Side-chain replacements in an antibody Fv directed at a phage protein

The starting design was an antibody Fv that lay along a helix of its target, a phage protein from bacteria, with the light chain also reaching a nearby loop. All structures were predicted, and the effect of each replacement was judged by comparing modelled interfaces, not by measurement.

Target: MKIITDKLTLNELNALAANIFGNMVKAVVDVNREIIAVDAELHSDLEALLLENGSKQKDLWGINFYPELKGDEFVEFDSMINVRPSHGNKSRGVDNKEICSKIIEIVAKRVK

Starting design: VH: QVQLQESGPGLVKPSQTLSLTCSFSGFSLSTSAVAVGWIRQPSGKGLEWLAYIDYTGGEDYNPSLKSRLTISKDTSKNQVSLKITSVTAADTAVYFCARRILFKDDYWGQGTLVTVSS VL: DIQMTQSTSSLSASVGDRVTITCRASQRVGFFVAWYQQKPGKAVKLLIYYADELKSGVPSRFSGSGSGTDYTLTISSLQQEDFATYFCQQNYLATVTFGQGTKLEIK

Numbering is sequential along each chain. Binder residues are marked HC (heavy chain) or LC (light chain), and unmarked numbered residues belong to the target.

At one end of the helix, Lys97 formed salt bridges with LC Asp52 and LC Glu53 and lay against LC Phe31 and LC Tyr50. The middle, around Ser101 and Ile104, was covered by aromatic and aliphatic side chains. HC Lys104 paired with Glu98 and HC Asp54 with Lys109, while LC Arg28 and LC Tyr92 held the loop from Gly71 to Glu73. Each variant was built on, and compared with, the best design so far, termed the reference.

The first variant changed HC Tyr55 to Phe and LC Arg28 to Lys. The tyrosine had hydrogen bonded to Glu34, and the arginine had contacted Asp72 and Glu73, with a salt bridge and a backbone hydrogen bond to the former. Predicted affinity was lower. The complex could not be modelled reliably, so loss of the tyrosine hydroxyl was only a possible cause.

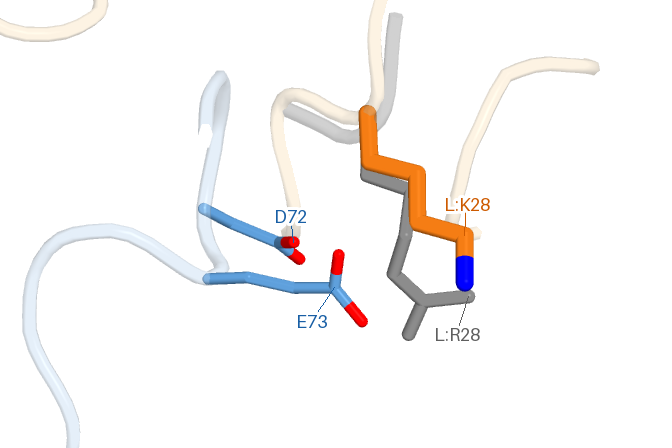
LC Arg28 to Lys beside Asp72 and Glu73, with the old side chain gray, the new one orange and target residues blue. Here and below, any dashes link polar atoms that lie close in one sampled model; the description keeps to bonds found in a majority of the models.

Next came HC Ala33 to Asp with HC Gly58 to Asp, at positions that had made no consistent contact. The variant was predicted to bind much more tightly and became the reference. HC Asp33 formed a salt bridge with Lys102, HC Asp58 lay against Lys109, and HC Tyr55 gained a hydrogen bond to Lys102. Engaging these lysines apparently outweighed placing HC Asp33 near the like charges of Glu34 and Glu105, although neither replacement was tested alone.

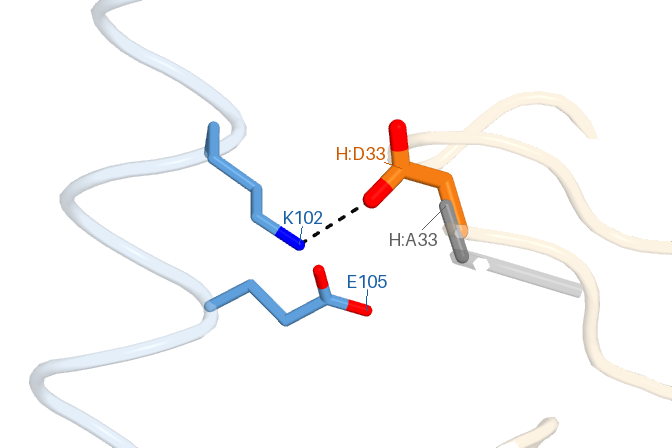
HC Ala33 to Asp, with target Lys102 and Glu105.

LC Phe31 to Pro removed a ring that had rested on Lys97 and Cys100. Predicted binding was greatly reduced, and no dependable pose emerged. Proline probably sacrificed that packing and may also have distorted the binder's loop.

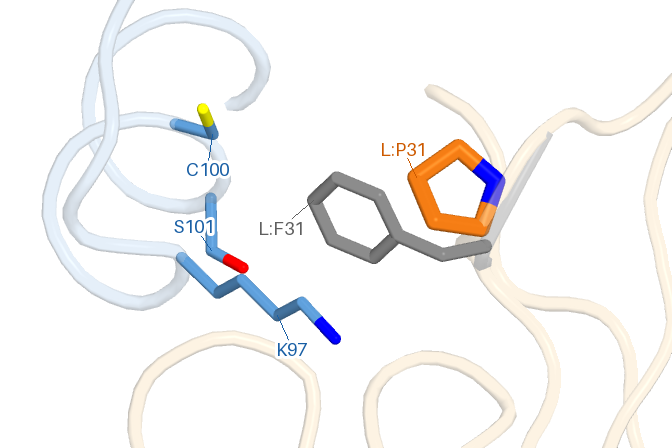
LC Phe31 to Pro, with target Lys97, Cys100 and Ser101.

HC Asp33 to Ile and HC Asp54 to Ser together replaced the salt-bridge partners of Lys102 and Lys109. The pair was computed to be strongly unfavorable. The binder's placement was uncertain, but neither new side chain carries a charge, making lost pairing with the lysines a plausible cause.

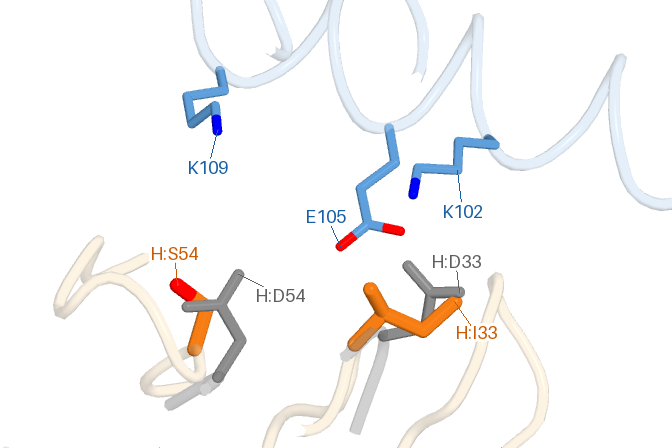
HC Asp33 to Ile and HC Asp54 to Ser, with target Lys102, Glu105 and Lys109.

HC Thr56 to Pro altered a residue that only grazed Lys109. This variant came out behind in the prediction. The proline made no lasting contact, HC Tyr55 lost its hydrogen bond to Glu34, and HC Asp33 lost its packing against Lys102, suggesting that a constrained backbone had disturbed nearby side chains.

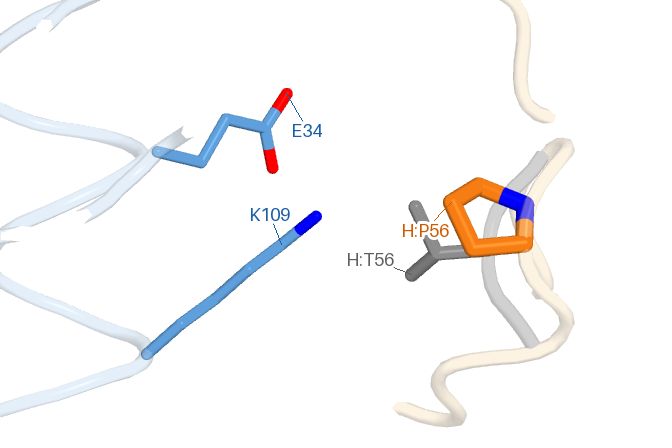
HC Thr56 to Pro, with target Glu34 and Lys109.

LC Leu93 to Lys changed a side chain seated on Ile104 and Ala108. The variant was predicted to bind more weakly. The lysine merely brushed Phe74, and a new salt bridge from HC Asp58 to Lys109 did not compensate. A charged group seemed poorly suited to this nonpolar patch.

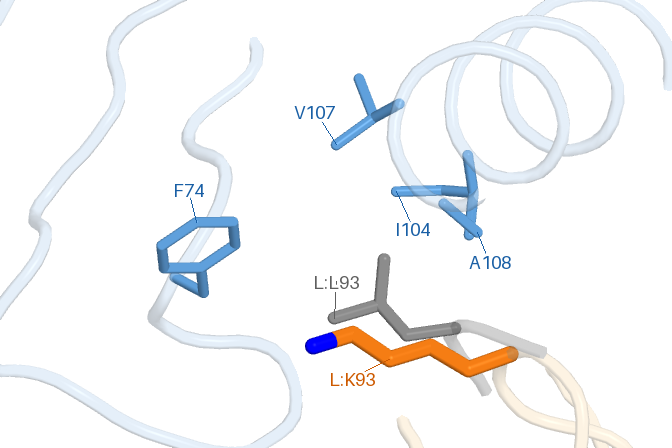
LC Leu93 to Lys, with target Phe74, Ile104, Val107 and Ala108.

LC Tyr50 to Thr was combined with LC Tyr92 to Ile. The former tyrosine had covered Lys97, Glu98 and Ser101, hydrogen bonding to the serine; the latter had covered Gly71, Asp72 and Ile104, hydrogen bonding to the glycine backbone. Predicted affinity was much lower. Threonine retained only a backbone hydrogen bond with Lys97, isoleucine only the packing against Gly71 and Asp72, and LC Glu53 lost its salt bridge. The shorter side chains probably could not span the same surface.

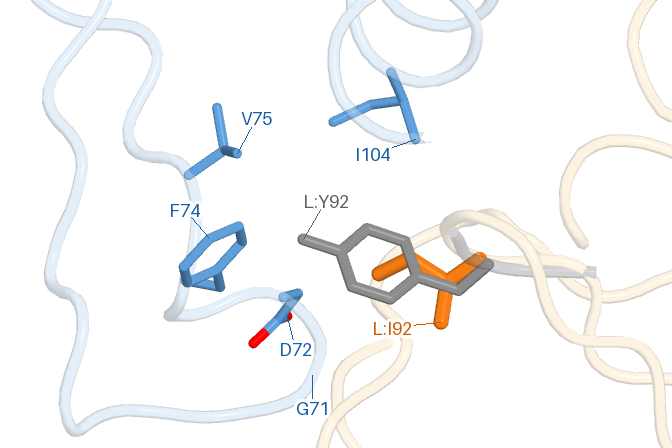
LC Tyr92 to Ile, with target residues including Gly71, Asp72 and Ile104.

HC Asp33 to Glu lengthened the acid paired with Lys102. Predicted binding was essentially unchanged, and aspartate was retained. Glutamate kept the salt bridge and avoided Glu34 and Glu105, while HC Tyr55 lost its bond to Lys102. Charge appeared to matter more than length here.

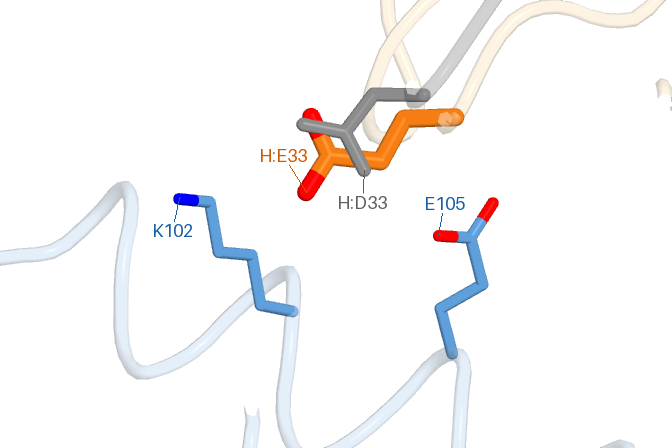
HC Asp33 to Glu, with target Lys102 and Glu105.

HC Leu102 to Trp enlarged a residue lying against Ser101 and Lys102. The replacement was computed to be unfavorable. Tryptophan settled on Glu98 instead, and the salt bridge between that residue and HC Lys104 disappeared, perhaps displaced by the bulky ring.

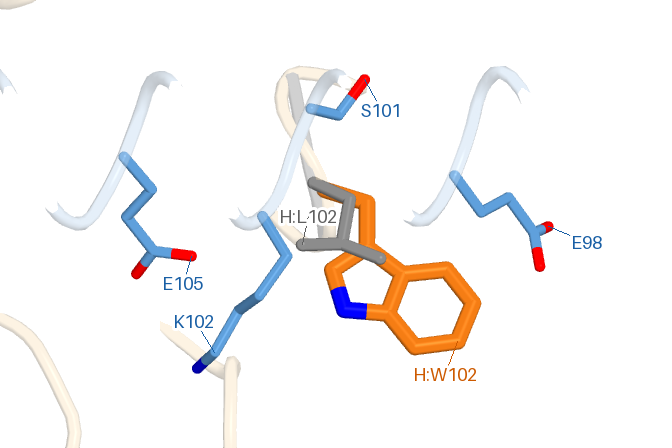
HC Leu102 to Trp, with target Glu98, Ser101, Lys102 and Glu105.

Another variant joined HC Phe103 to Glu with LC Asn91 to His. The phenylalanine had touched Ser101, Ile104 and Glu105, whereas the asparagine had no regular partner. Predicted affinity was about the same, and neither replacement was kept. The histidine also lacked a partner. The glutamate hydrogen bonded to Ser101 and made a backbone hydrogen bond with Glu105, but left Ile104 and approached the negative charge of Glu105, so gains and costs may have cancelled.

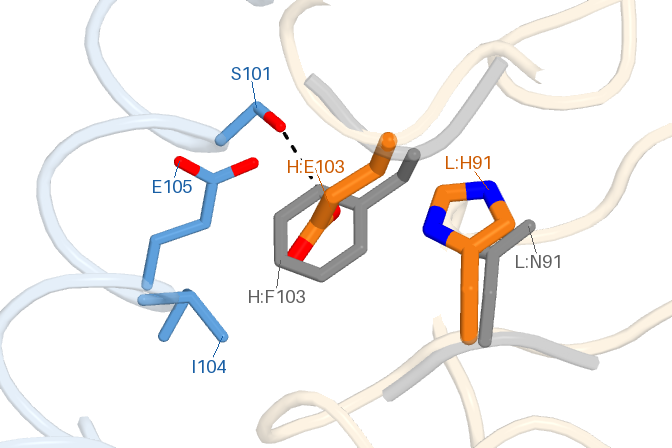
HC Phe103 to Glu and LC Asn91 to His, with target Ser101, Ile104 and Glu105.

HC Asp58 to Tyr and HC Asp60 to Phe replaced acids that had, respectively, rested on Lys109 and skimmed Lys112. The variant came out ahead in the prediction and became the reference. Both rings packed against Lys109, the tyrosine hydrogen bonded to Lys112, and HC Asp33 no longer sat close to Glu34 or Glu105. Lysine has a long hydrocarbon stem beneath its charge, and covering that stem while HC Asp54 paired with the tip probably helped.

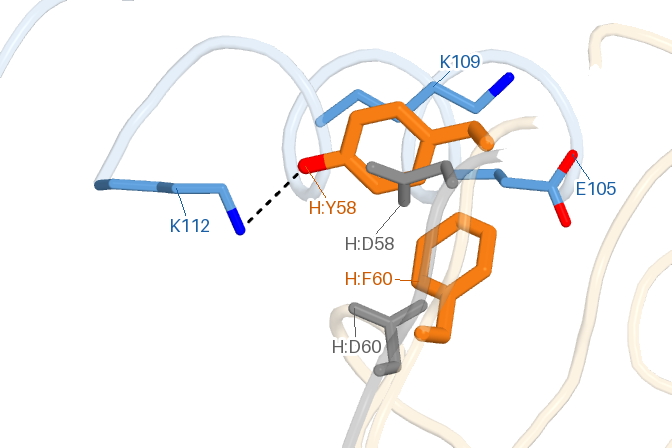
HC Asp58 to Tyr and HC Asp60 to Phe, with target Glu105, Lys109 and Lys112.

HC Phe103 to Ser put a small polar group in place of the ring over Ser101, Ile104 and Glu105. Predicted binding was improved, and this variant was carried forward as the reference. The serine hydrogen bonded to Ser101, and HC Leu102 gained a backbone hydrogen bond to the same residue, although LC Tyr50 lost its own bond there. Serine may have offered the polar contact seen with glutamate without the repulsion from Glu105.

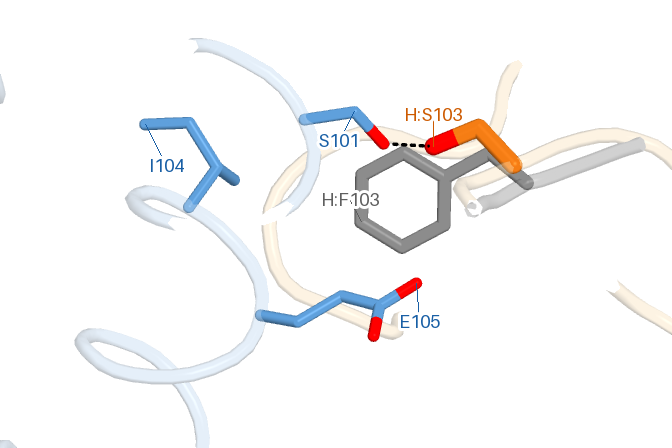
HC Phe103 to Ser, with target Ser101, Ile104 and Glu105.

HC Thr56 to Asn was paired with LC Leu93 to Val. The threonine had only marginal contact with Glu34 and Lys109, while the leucine by now lay against Phe74, Ile104, Val107 and Ala108. Predicted affinity was lower. Asparagine gained a hydrogen bond to Glu34, but valine seemed too short to reach the nonpolar patch, the likelier source of the loss given the earlier result with lysine.

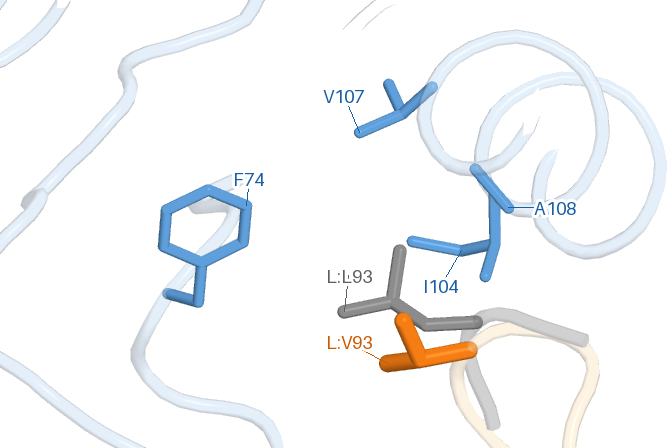
LC Leu93 to Val, with target Phe74, Ile104, Val107 and Ala108.

LC Arg28 to Lys was then made alone, replacing the residue that paired with Asp72 and leaned on Glu73. Predicted binding was effectively unchanged, and arginine stayed. Lysine preserved the backbone hydrogen bond to Asp72 and moved the salt bridge to Glu73, while LC Tyr92 lost its bond to Gly71. Either base appeared adequate, which pointed to HC Tyr55 to Phe as the liability in the first variant, though the reference had since changed.

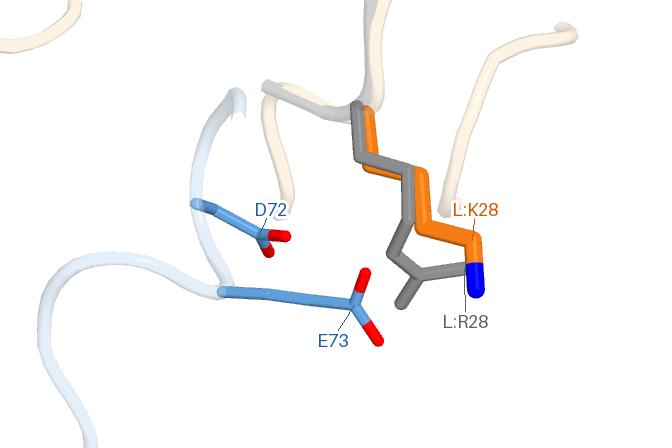
LC Arg28 to Lys, with target Asp72 and Glu73.

HC Tyr58 to Gln and LC Tyr92 to Ser removed one ring from Lys109 and Lys112 and another from Gly71, Asp72 and Ile104. The variant came out far behind in the prediction. Glutamine still touched Lys109 but lacked the bond to Lys112, serine made no steady contact, and LC Leu93 slipped off Val107 and Ala108. Both variants lacking LC Tyr92 thus fared badly, suggesting that its link between loop and helix mattered, although neither isolated it.

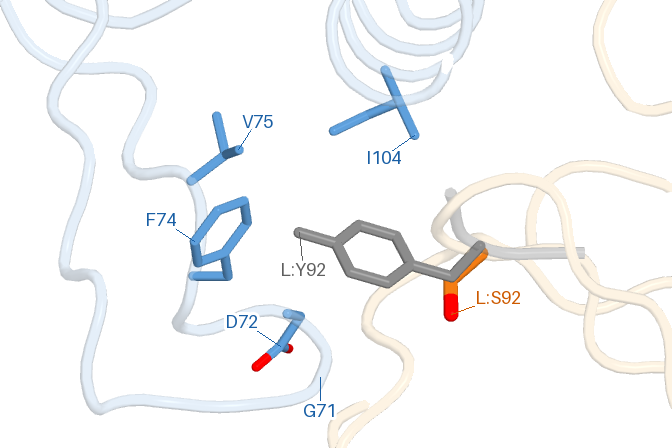
LC Tyr92 to Ser, with target residues including Gly71, Asp72 and Ile104.

HC Phe60 to Tyr accompanied HC Leu102 to Asp. The phenylalanine had covered Lys109, and the leucine had lain against Glu98 and Lys102 with a backbone bond to Ser101. The combination was computed to be highly unfavorable. The binder shifted, neither new residue held the target, and the links from HC Lys104 to Glu98 and HC Tyr55 to Lys102 were lost. An acid near Glu98 may have been repelled, though the added hydroxyl could also have contributed.

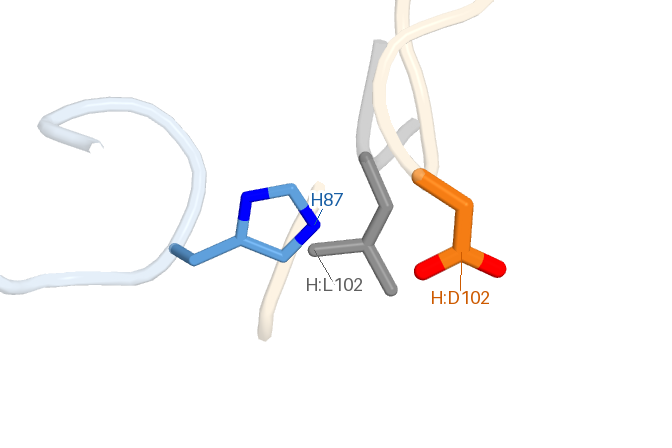
HC Leu102 to Asp, with target His87 and the old binder superimposed on the new pose.

LC Phe31 to Asn and LC Phe32 to Val replaced adjacent rings, one on Lys97 and Cys100 and the other on Ser101 and Ile104. The variant was predicted to bind far more weakly. Neither smaller residue maintained contact, and the light chain lost some of its hold on Gly71, Glu73 and Phe74. Together with the proline result at LC position 31, this suggested a need for broad aromatic cover along this part of the helix.

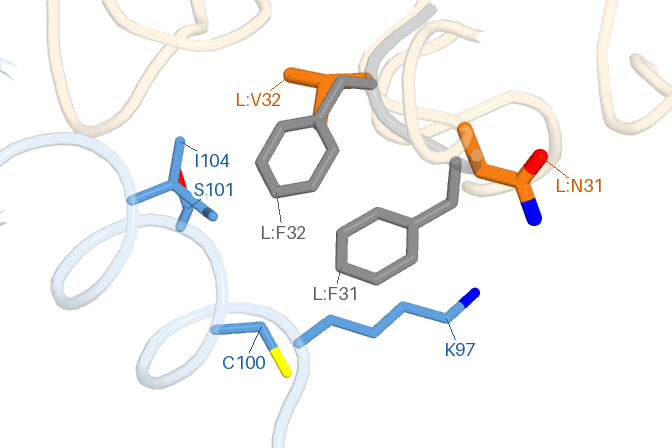
LC Phe31 to Asn and LC Phe32 to Val, with target Lys97, Cys100, Ser101 and Ile104.

The best design overall differed from the start by HC Ala33 to Asp, HC Gly58 to Tyr, HC Asp60 to Phe and HC Phe103 to Ser. Its interface was modelled with confidence, and its predicted affinity was much higher than that of the starting design.

Final design: VH: QVQLQESGPGLVKPSQTLSLTCSFSGFSLSTSDVAVGWIRQPSGKGLEWLAYIDYTGYEFYNPSLKSRLTISKDTSKNQVSLKITSVTAADTAVYFCARRILSKDDYWGQGTLVTVSS VL: DIQMTQSTSSLSASVGDRVTITCRASQRVGFFVAWYQQKPGKAVKLLIYYADELKSGVPSRFSGSGSGTDYTLTISSLQQEDFATYFCQQNYLATVTFGQGTKLEIK

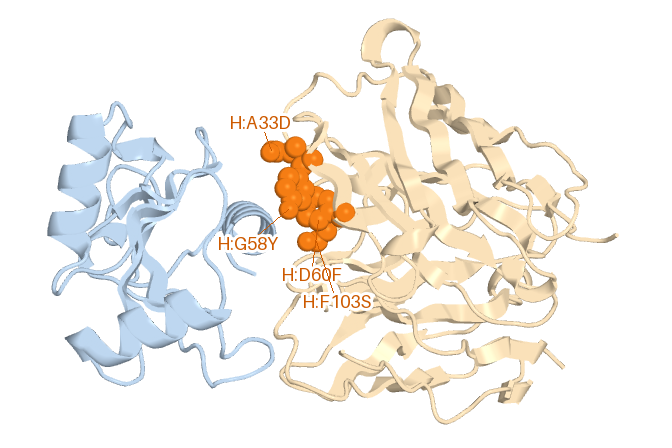
The final complex, with the target pale blue, the binder pale orange and side chains that differ from the start as orange spheres.

Overall, the predictions favored acids facing the target's lysines: Asp or Glu at HC position 33 for Lys102, and HC Asp54 for Lys109, with aromatic rings at HC positions 58 and 60 also covering Lys109. Near Ser101 they preferred a small, neutral hydrogen-bonding residue at HC position 103 beside a medium-sized nonpolar one, HC Leu102. In the light chain they favored rings at positions 31, 32, 50 and 92, mostly on evidence from paired replacements, and LC Leu93 on the patch around Ile104. Either Arg or Lys served at LC position 28, and the hydroxyl of HC Tyr55 appeared worth keeping. The predictions disfavored proline at LC position 31 or HC position 56, a charged or shorter residue at LC position 93, a bulky or acidic one at HC position 102, and smaller substitutes for the light-chain rings.